Substitutions in a minibinder against a PKD domain-containing protein

The target is a PKD domain-containing protein from Actinomycetes.

Target sequence, possibly a single domain: MIWRQTLVGGEVVDPWESVGVTCYSDVAPGARPTLSMADIVQAFKRTPWSKPQVSSQPAGNTTLVNLTTFYKVDWTADGFAPGEVDTSTLLGIRVSIRPRLVGFTYTFGDGSSIGPTTSTGGVYPDGDITHVYREPGSFPVRVNTTFGADFSLDGTEWNPIPATVTVPGPATDVTVREARGVLVSR

Starting binder: MEDEDKFILEIFDGDKVYYFVAKRDKDSDSLKIVEASPEPDKISTDVIEQALFEFVELYAALR

In silico complex, binder last:
């Protein structure tokens, strides 16, 4: 016997609503398509989620060798950010998917990284996402965002999707210049 | 910085060197730039201010 989501009078009445993958696909030829958790997971993975950019301090994407550089997440308007609902039709059924932030990994372009972390970073002097470059150069800095999600078939009741997706962010090129400090006593 | 000491920050951009001379302002207990190389707008003020505070604090700890 194959488990399916069943609609009676427009209501969802099957038990798969309570568990992720307790349903299995109907393999009988000519059977009506059924919405499975696997279909919802694939829709979640295909959604164009927001790809936050990192911004740096000192401003202007320029820092110095041995200077503490601060990073923070900048959410852009493009894509679906945490809490923004994507509604589509899967196999004739309206499905709403709402992203949830799981965390970030910052990569600093020199092989180093910070994460996973839920910190969105900050600015001088108290920001917690920092890096010190030891050589001059140009380094692509990114924040990679991991999303979970919830789904709804009616727009009001939300259930977790048992999957995550990690979305790489765009590079911000940070220029690191050599600098020297000298104290002159008189 | 405890007295009339000068701190000189040099920043290299290829073969060009930008410099900034700072002294501690006794009234505000902050560093003030008293001399700078030509075209100082090529280096952002945020970079200069943060570098002065971090590098001067490092040198003070080593004294």
């Amino acid at each position: 016997m194959i488990w399916r989501q069943t609609l009676v009078g427009g209501e969802v009445v099957d038990p798969w609503e309570s568990v992720g993958v307790t349903c299995y696909s109907d393999v009988a030829p000519g059977a009506r398509p059924t919405l499975s958790m696997a279909d919802i997971v694939q829709a979640f993975k295909r959604t164009p989620w927001s790809k936050p950019q990192v911004s740096s301090q000192p401003a202007g994407n320029t820092t110095l060798v041995n200077l503490t550089t601060f990073y923070k997440v900048d959410w852009t308007a493009d894509g679906f950010a945490p809490g923004e609902v994507d509604t589509s039709t899967l196999l004739g059924i309206r499905v709403s998917i709402r992203p949830r932030l799981v965390g970030f990994t910052y990569t600093f372009g020199d092989g180093s990284s910070i994460g996973p972390t839920t910190s969105t970073g900050g600015v001088y002097p108290d920001g917690d996402i920092t890096h010190v470059y030891r050589e001059p150069g140009s380094f692509p800095v990114r924040v990679n965002t991991t999303f979970g999600a919830d789904f709804s078939l009616d727009g009001t009741e939300w259930n977790p999707i048992p999957a995550t997706v990690t979305v790489p962010g765009p590079a911000t090129d940070v220029t690191v210049r050599e600098a020297r400090g000298v104290l002159v006593s008189r | 910085m405890e007295d009339e000491d000068k701190f000189i920050l040099e920043i290299f951009d290829g073969d060009k060197v930008y410099y900034f001379v700072a002294k501690r302002d006794k009234d505000s207990d902050s560093l003030k730039i008293v001399e700078a190389s030509p075209e100082p707008d090529k280096i952002s003020t945020d970079v200069i201010e943060q570098a002065l505070f971090e590098f001067v604090e490092l040198y003070a700890a080593l004294r």

All structures and binding effects here are computed rather than measured, and may be mistaken.

What does the helix substitution E54Y do to the starting binder?

Prediction: Computed affinity is far higher. E54 rests against target L67 and hydrogen-bonds to target T68, whereas Y54 only grazes target L64, L67 and G181. These light contacts hardly explain the gain, but the pose also shifts: binder D46 forms a salt bridge with target R177, and binder E49 reaches target P58 and the A59 backbone. The benefit may come from this new seating. E54Y is carried forward, making this mutant the incumbent, the best design so far and the base for further substitutions.

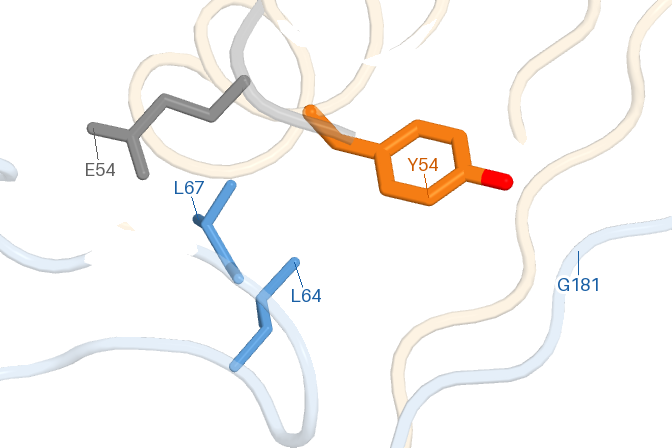
E54Y near target L64, L67 and G181, with the old binder laid onto the new pose, the old side chain gray, the new one orange and target residues blue. In every panel, a dashed line is a polar contact in that particular model; some don't hold up in repeat predictions, and the text doesn't count them.

How does D13Q, in the binder's first strand, compare with the incumbent?

Prediction: This mutant has lower predicted affinity. D13 lies against target R177 and forms a salt bridge with it, while Q13 only brushes the arginine. A neutral amide cannot replace that charge pairing, which probably accounts for the loss. D13 stays.

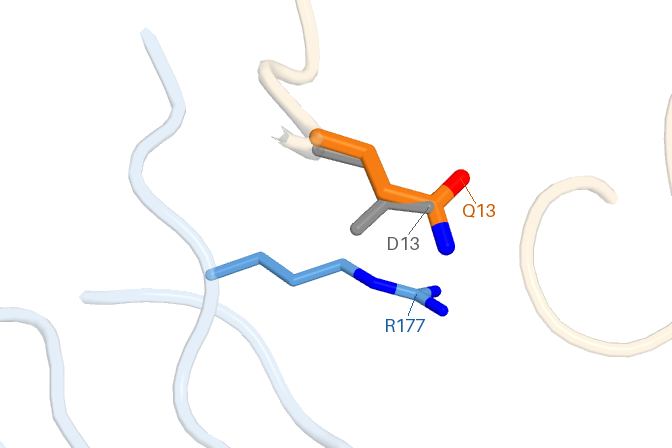
D13Q beside target R177.

What follows from I11R, on the same strand?

Prediction: Modelled affinity is far lower. I11 sits against target L64 and R177. R11 reaches both too, but brings a positive charge close to R177, and binder D46 loses its salt bridge to that residue. Binder E49 and Q50 also lose touch with target P58 and T63, respectively. Repulsion, along with a charged group beside a leucine, is a likely cause. The incumbent keeps I11.

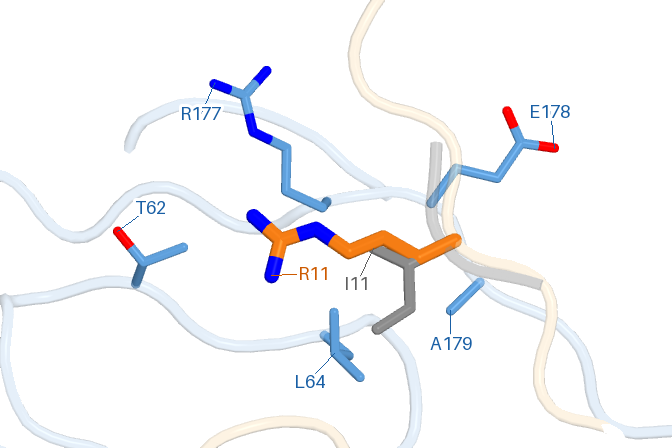
I11R with target T62, L64, R177, E178 and A179.

How does the binder fare with Q50A in its helix?

Prediction: Affinity is predicted to be higher. Q50 touches target P58, T62, T63 and L64, and hydrogen-bonds to the target's R177 and T62 backbone. Alanine gives up those bonds and T63 but still meets P58, T62 and L64. Nearby, binder D46 trades its salt bridge for contact with target G60 and a hydrogen bond to target T62. Binder F12 regains target A179, while binder E49 loses its P58 contact and A59 hydrogen bond on the target. A small, helix-favoring side chain may let the helix settle more comfortably. This mutant, carrying E54Y and Q50A, becomes the incumbent.

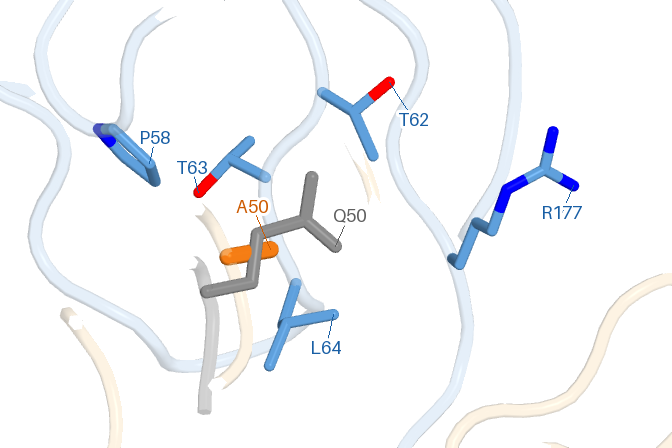
Q50A with target P58, T62, T63, L64 and R177.

What happens when E57D shortens an acidic side chain on the binder's helix?

Prediction: Expected affinity is about the same. E57 touches target L67 and T68 and hydrogen-bonds to the T68 backbone. D57 keeps only L67, and binder Y54 slips away from that leucine. The hydrogen bond appears to add little, perhaps because water can take its place. The incumbent stands.

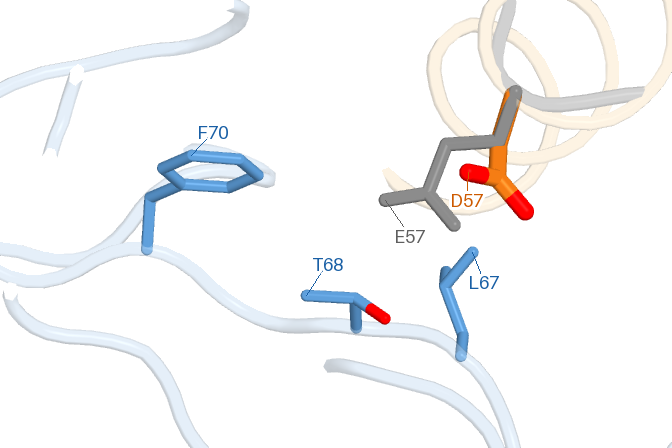
E57D near target L67, T68 and F70.

What is the effect of F53I, also in the helix?

Prediction: The result is a much lower computed affinity. The F53 ring spreads across target Q57, P58, L67, F70 and Y124, while isoleucine misses F70 and Y124. Binder A50 and Y54 also part from target T62 and L64, respectively, and new hydrogen bonds from binder E49 do not compensate. Isoleucine branches close to the backbone, a shape that may fill this largely nonpolar patch poorly. F53 is retained.

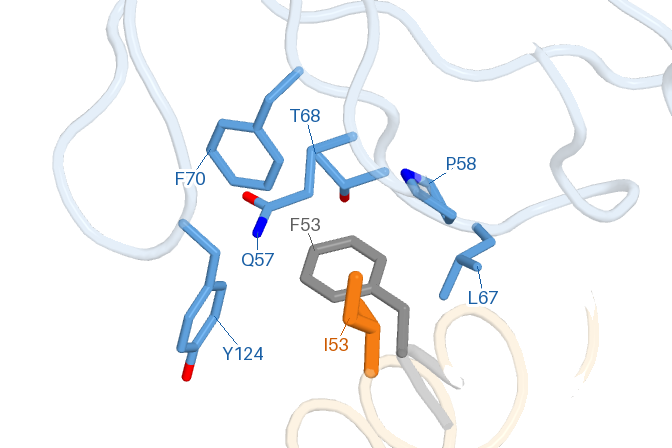
F53I among target Q57, P58, L67, T68, F70 and Y124.

Where does the helix substitution D46W leave the binder?

Prediction: It ends up far lower in predicted affinity. D46 fits against target G60 and T62 and hydrogen-bonds to T62. W46 loses the bond and lies against target T62 and R177, while binder I11 and D13 lose their close fit with R177. The bulky ring may both remove a useful polar contact and crowd the arginine away from the binder's strand. The substitution is dropped.

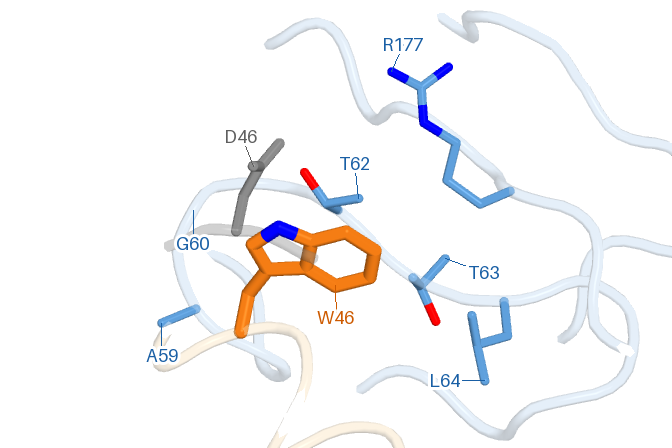
D46W with target A59, G60, T62, T63, L64 and R177.

How does L9F, in the first strand, affect binding?

Prediction: Modelled affinity falls far below the incumbent's. L9 contacts target L64, but F9 leaves it and only skims target R180 and G181. The salt bridge from binder E10 to target R180 also goes, although binder Y54 and L62 gain contact with target A179 and L183, respectively. Both side chains are hydrophobic, so the trouble is probably the ring's size and shape. L9 stays.

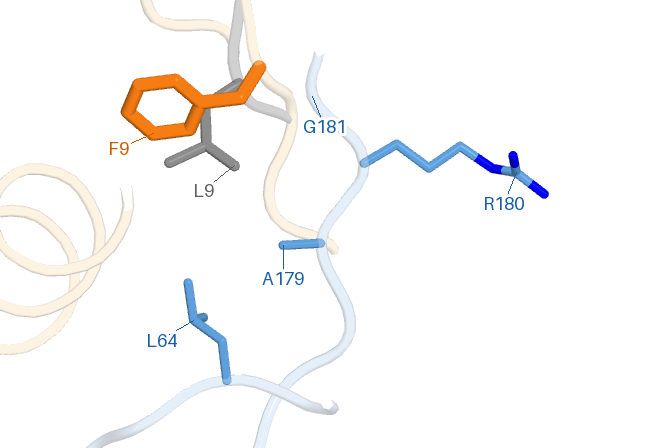
L9F near target L64, A179, R180 and G181.

What comes of D5I, in the loop before that strand?

Prediction: There is little change in expected affinity. D5 touches target L183 and hydrogen-bonds to target S185, whereas I5 makes only glancing contact with target L183, V184 and S185. This position at the end of the interface seems to contribute little. The incumbent is unchanged.

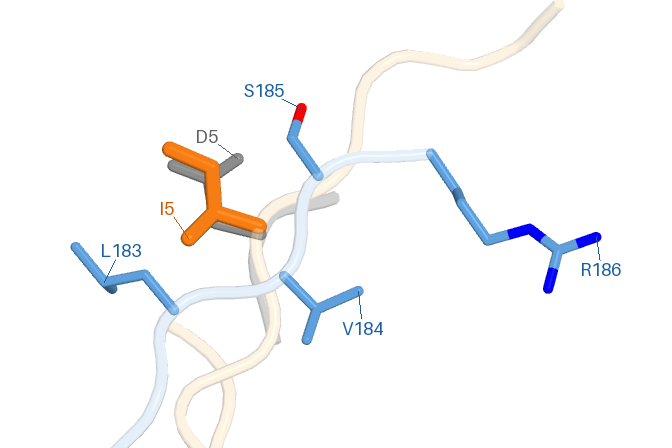
D5I beside target L183, V184, S185 and R186.

What if E10Q removes a charge from the binder's first strand?

Prediction: Computed affinity holds roughly steady. E10 makes both a backbone hydrogen bond and a salt bridge with target R180, and Q10 keeps only the backbone bond. The bridge looks dispensable, as salt bridges exposed to water often are. E10 remains in the incumbent.

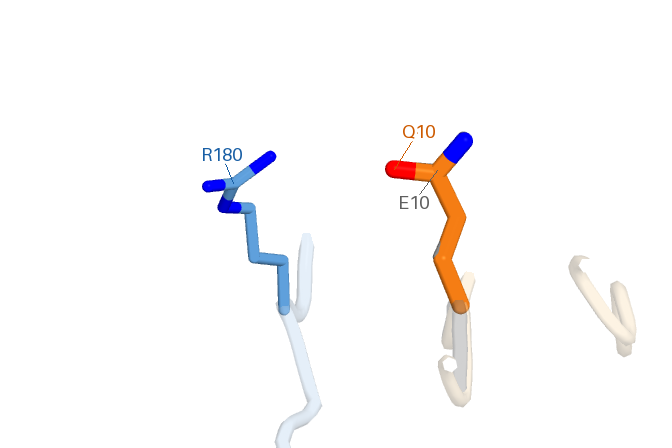
E10Q beside target R180.

How does the strand substitution K6V turn out?

Prediction: Mutant and incumbent are about level in predicted affinity. K6 pairs with target V184 through the backbone and holds its positive charge near target R186. Valine preserves the pairing and removes the like charge, so any repulsion was probably weak. The substitution is not adopted.

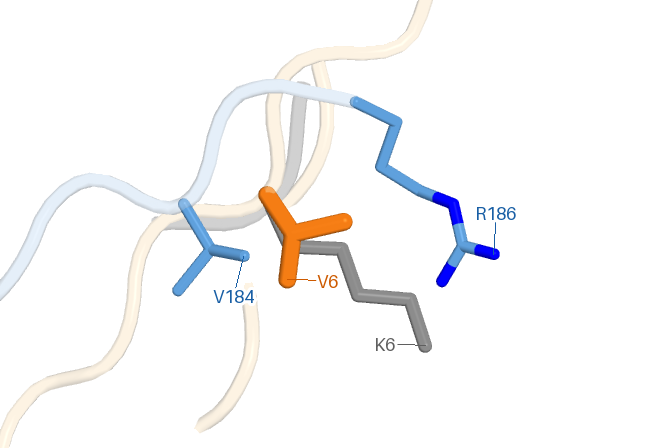
K6V with target V184 and R186.

What does a tryptophan in the first strand, D13W, bring?

Prediction: It brings lower modelled affinity. W13 touches target T62 and R177 but cannot form the salt bridge that D13 makes with R177. Along the strand, binder I11 loses target R177, binder F12 loses target A179, and binder E10 loses its salt bridge. Since glutamine also fares worse here, the negative charge is the likely requirement. D13 is kept.

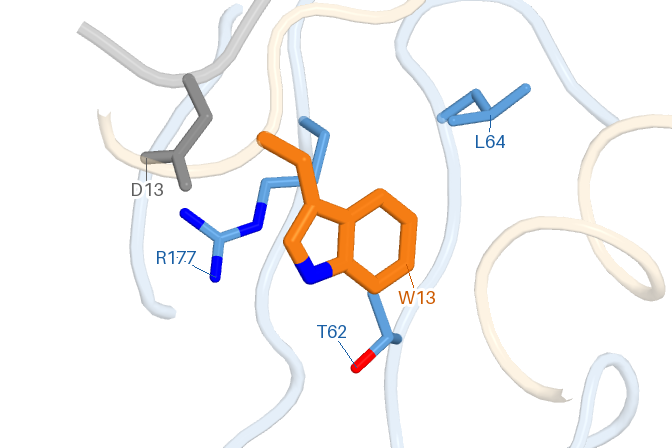
D13W with target T62, L64 and R177.

What happens with E10D, a shorter acid on the same strand?

Prediction: Affinity is expected to stay about the same. Like E10, D10 makes both the backbone bond and the salt bridge with target R180. Taken with E10Q, this suggests that side-chain length and charge matter little here while the backbone stays paired. The incumbent stands.

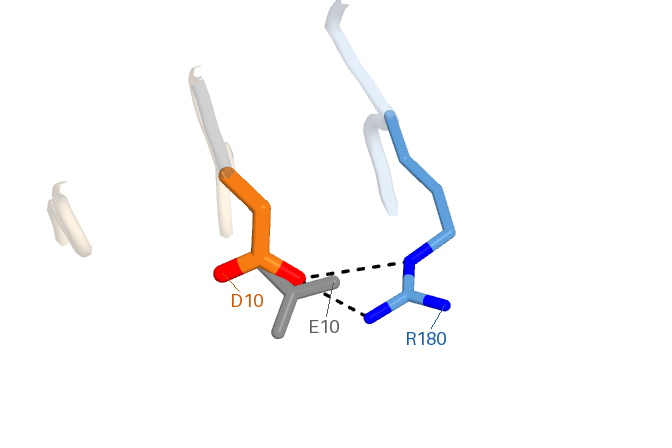
E10D beside target R180.

How does the helix substitution F53L compare with the incumbent?

Prediction: The two have similar computed affinity. L53 loses the ring's contact with target F70 but keeps target Q57, P58, L67 and Y124. Isoleucine also loses F70, so that loss alone is unlikely to explain its large drop. Leucine's reach to Y124, and its greater ease in a helix, may be what separates the two isomers. The incumbent retains F53.

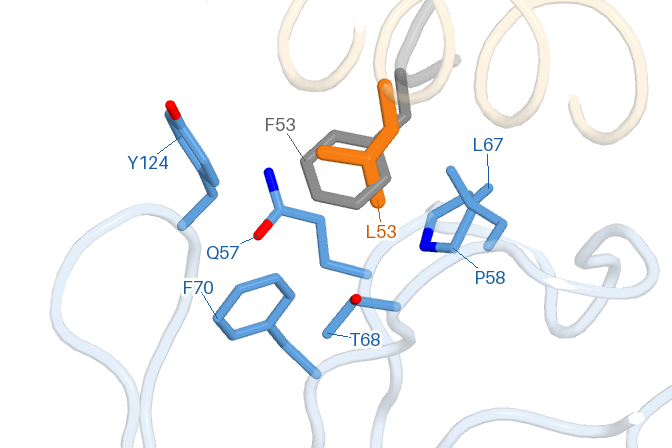
F53L among target Q57, P58, L67, T68, F70 and Y124.

What results from K6Q in the first strand?

Prediction: Predicted affinity is essentially unchanged. Q6 keeps the backbone bond to target V184 and lacks lysine's like charge near target R186. Charged, nonpolar and neutral polar side chains all perform alike, which points to the backbone as this position's main contribution. K6 stays.

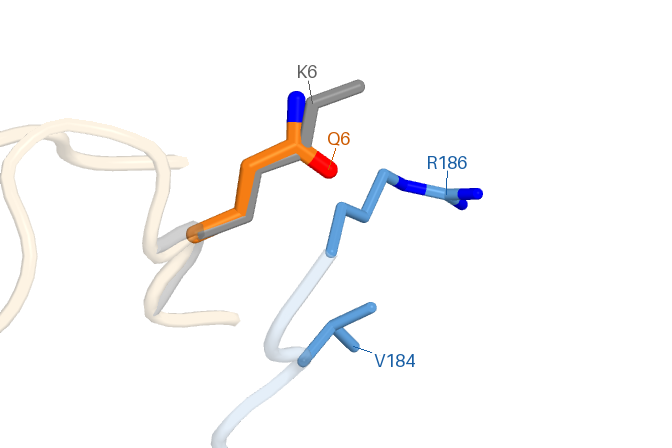
K6Q with target V184 and R186.

What does E57Q do in the binder's helix?

Prediction: It leaves modelled affinity about where it was. Binder Q57 preserves the glutamate's contacts with target L67 and T68, including the hydrogen bond to the T68 backbone, and also reaches target Y124. With E57D, this implies that neither the charge nor that bond is essential. The substitution is not carried forward.

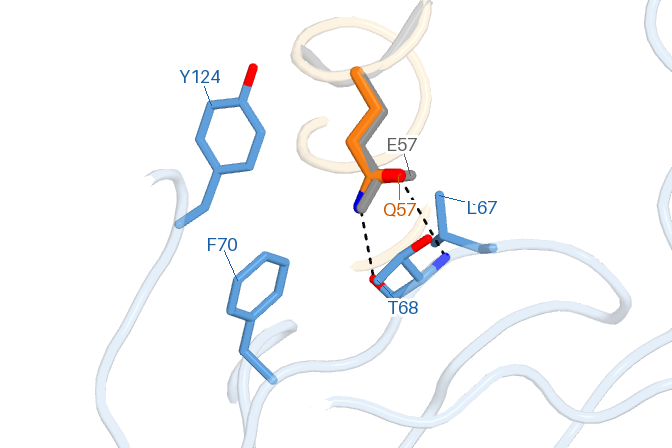
E57Q near target L67, T68, F70 and Y124.

The best design overall carries E54Y and Q50A. Its predicted affinity is far higher than the starting binder's, and its interface is modelled with confidence.

Final binder: MEDEDKFILEIFDGDKVYYFVAKRDKDSDSLKIVEASPEPDKISTDVIEAALFYFVELYAALR

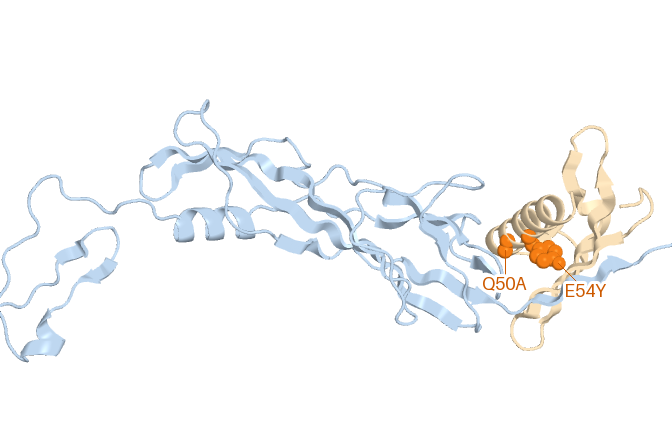
The whole final complex, with the target pale blue, the binder pale orange and the side chains from E54Y and Q50A as orange spheres.

The predictions favor a binder that pairs a strand with the target's E178 to V184 stretch, through the backbones of binder positions 6, 8, 10 and 12, and lays a helix across target P58, T62, L64 and L67. On the strand, they favor aliphatic L9 and I11 against target L64 and an acidic D13 beside target R177. On the helix, they favor a small polar D46 at target T62, alanine over glutamine at 50, phenylalanine or leucine at 53 reaching target Y124, and tyrosine over glutamate at 54.

They disfavor a positive charge at binder position 11, loss of the acid at 13, bulky rings at 9 or 46, and isoleucine at 53. Binder positions 5, 6, 10 and 57 tolerate the substitutions tried, with little predicted gain or loss.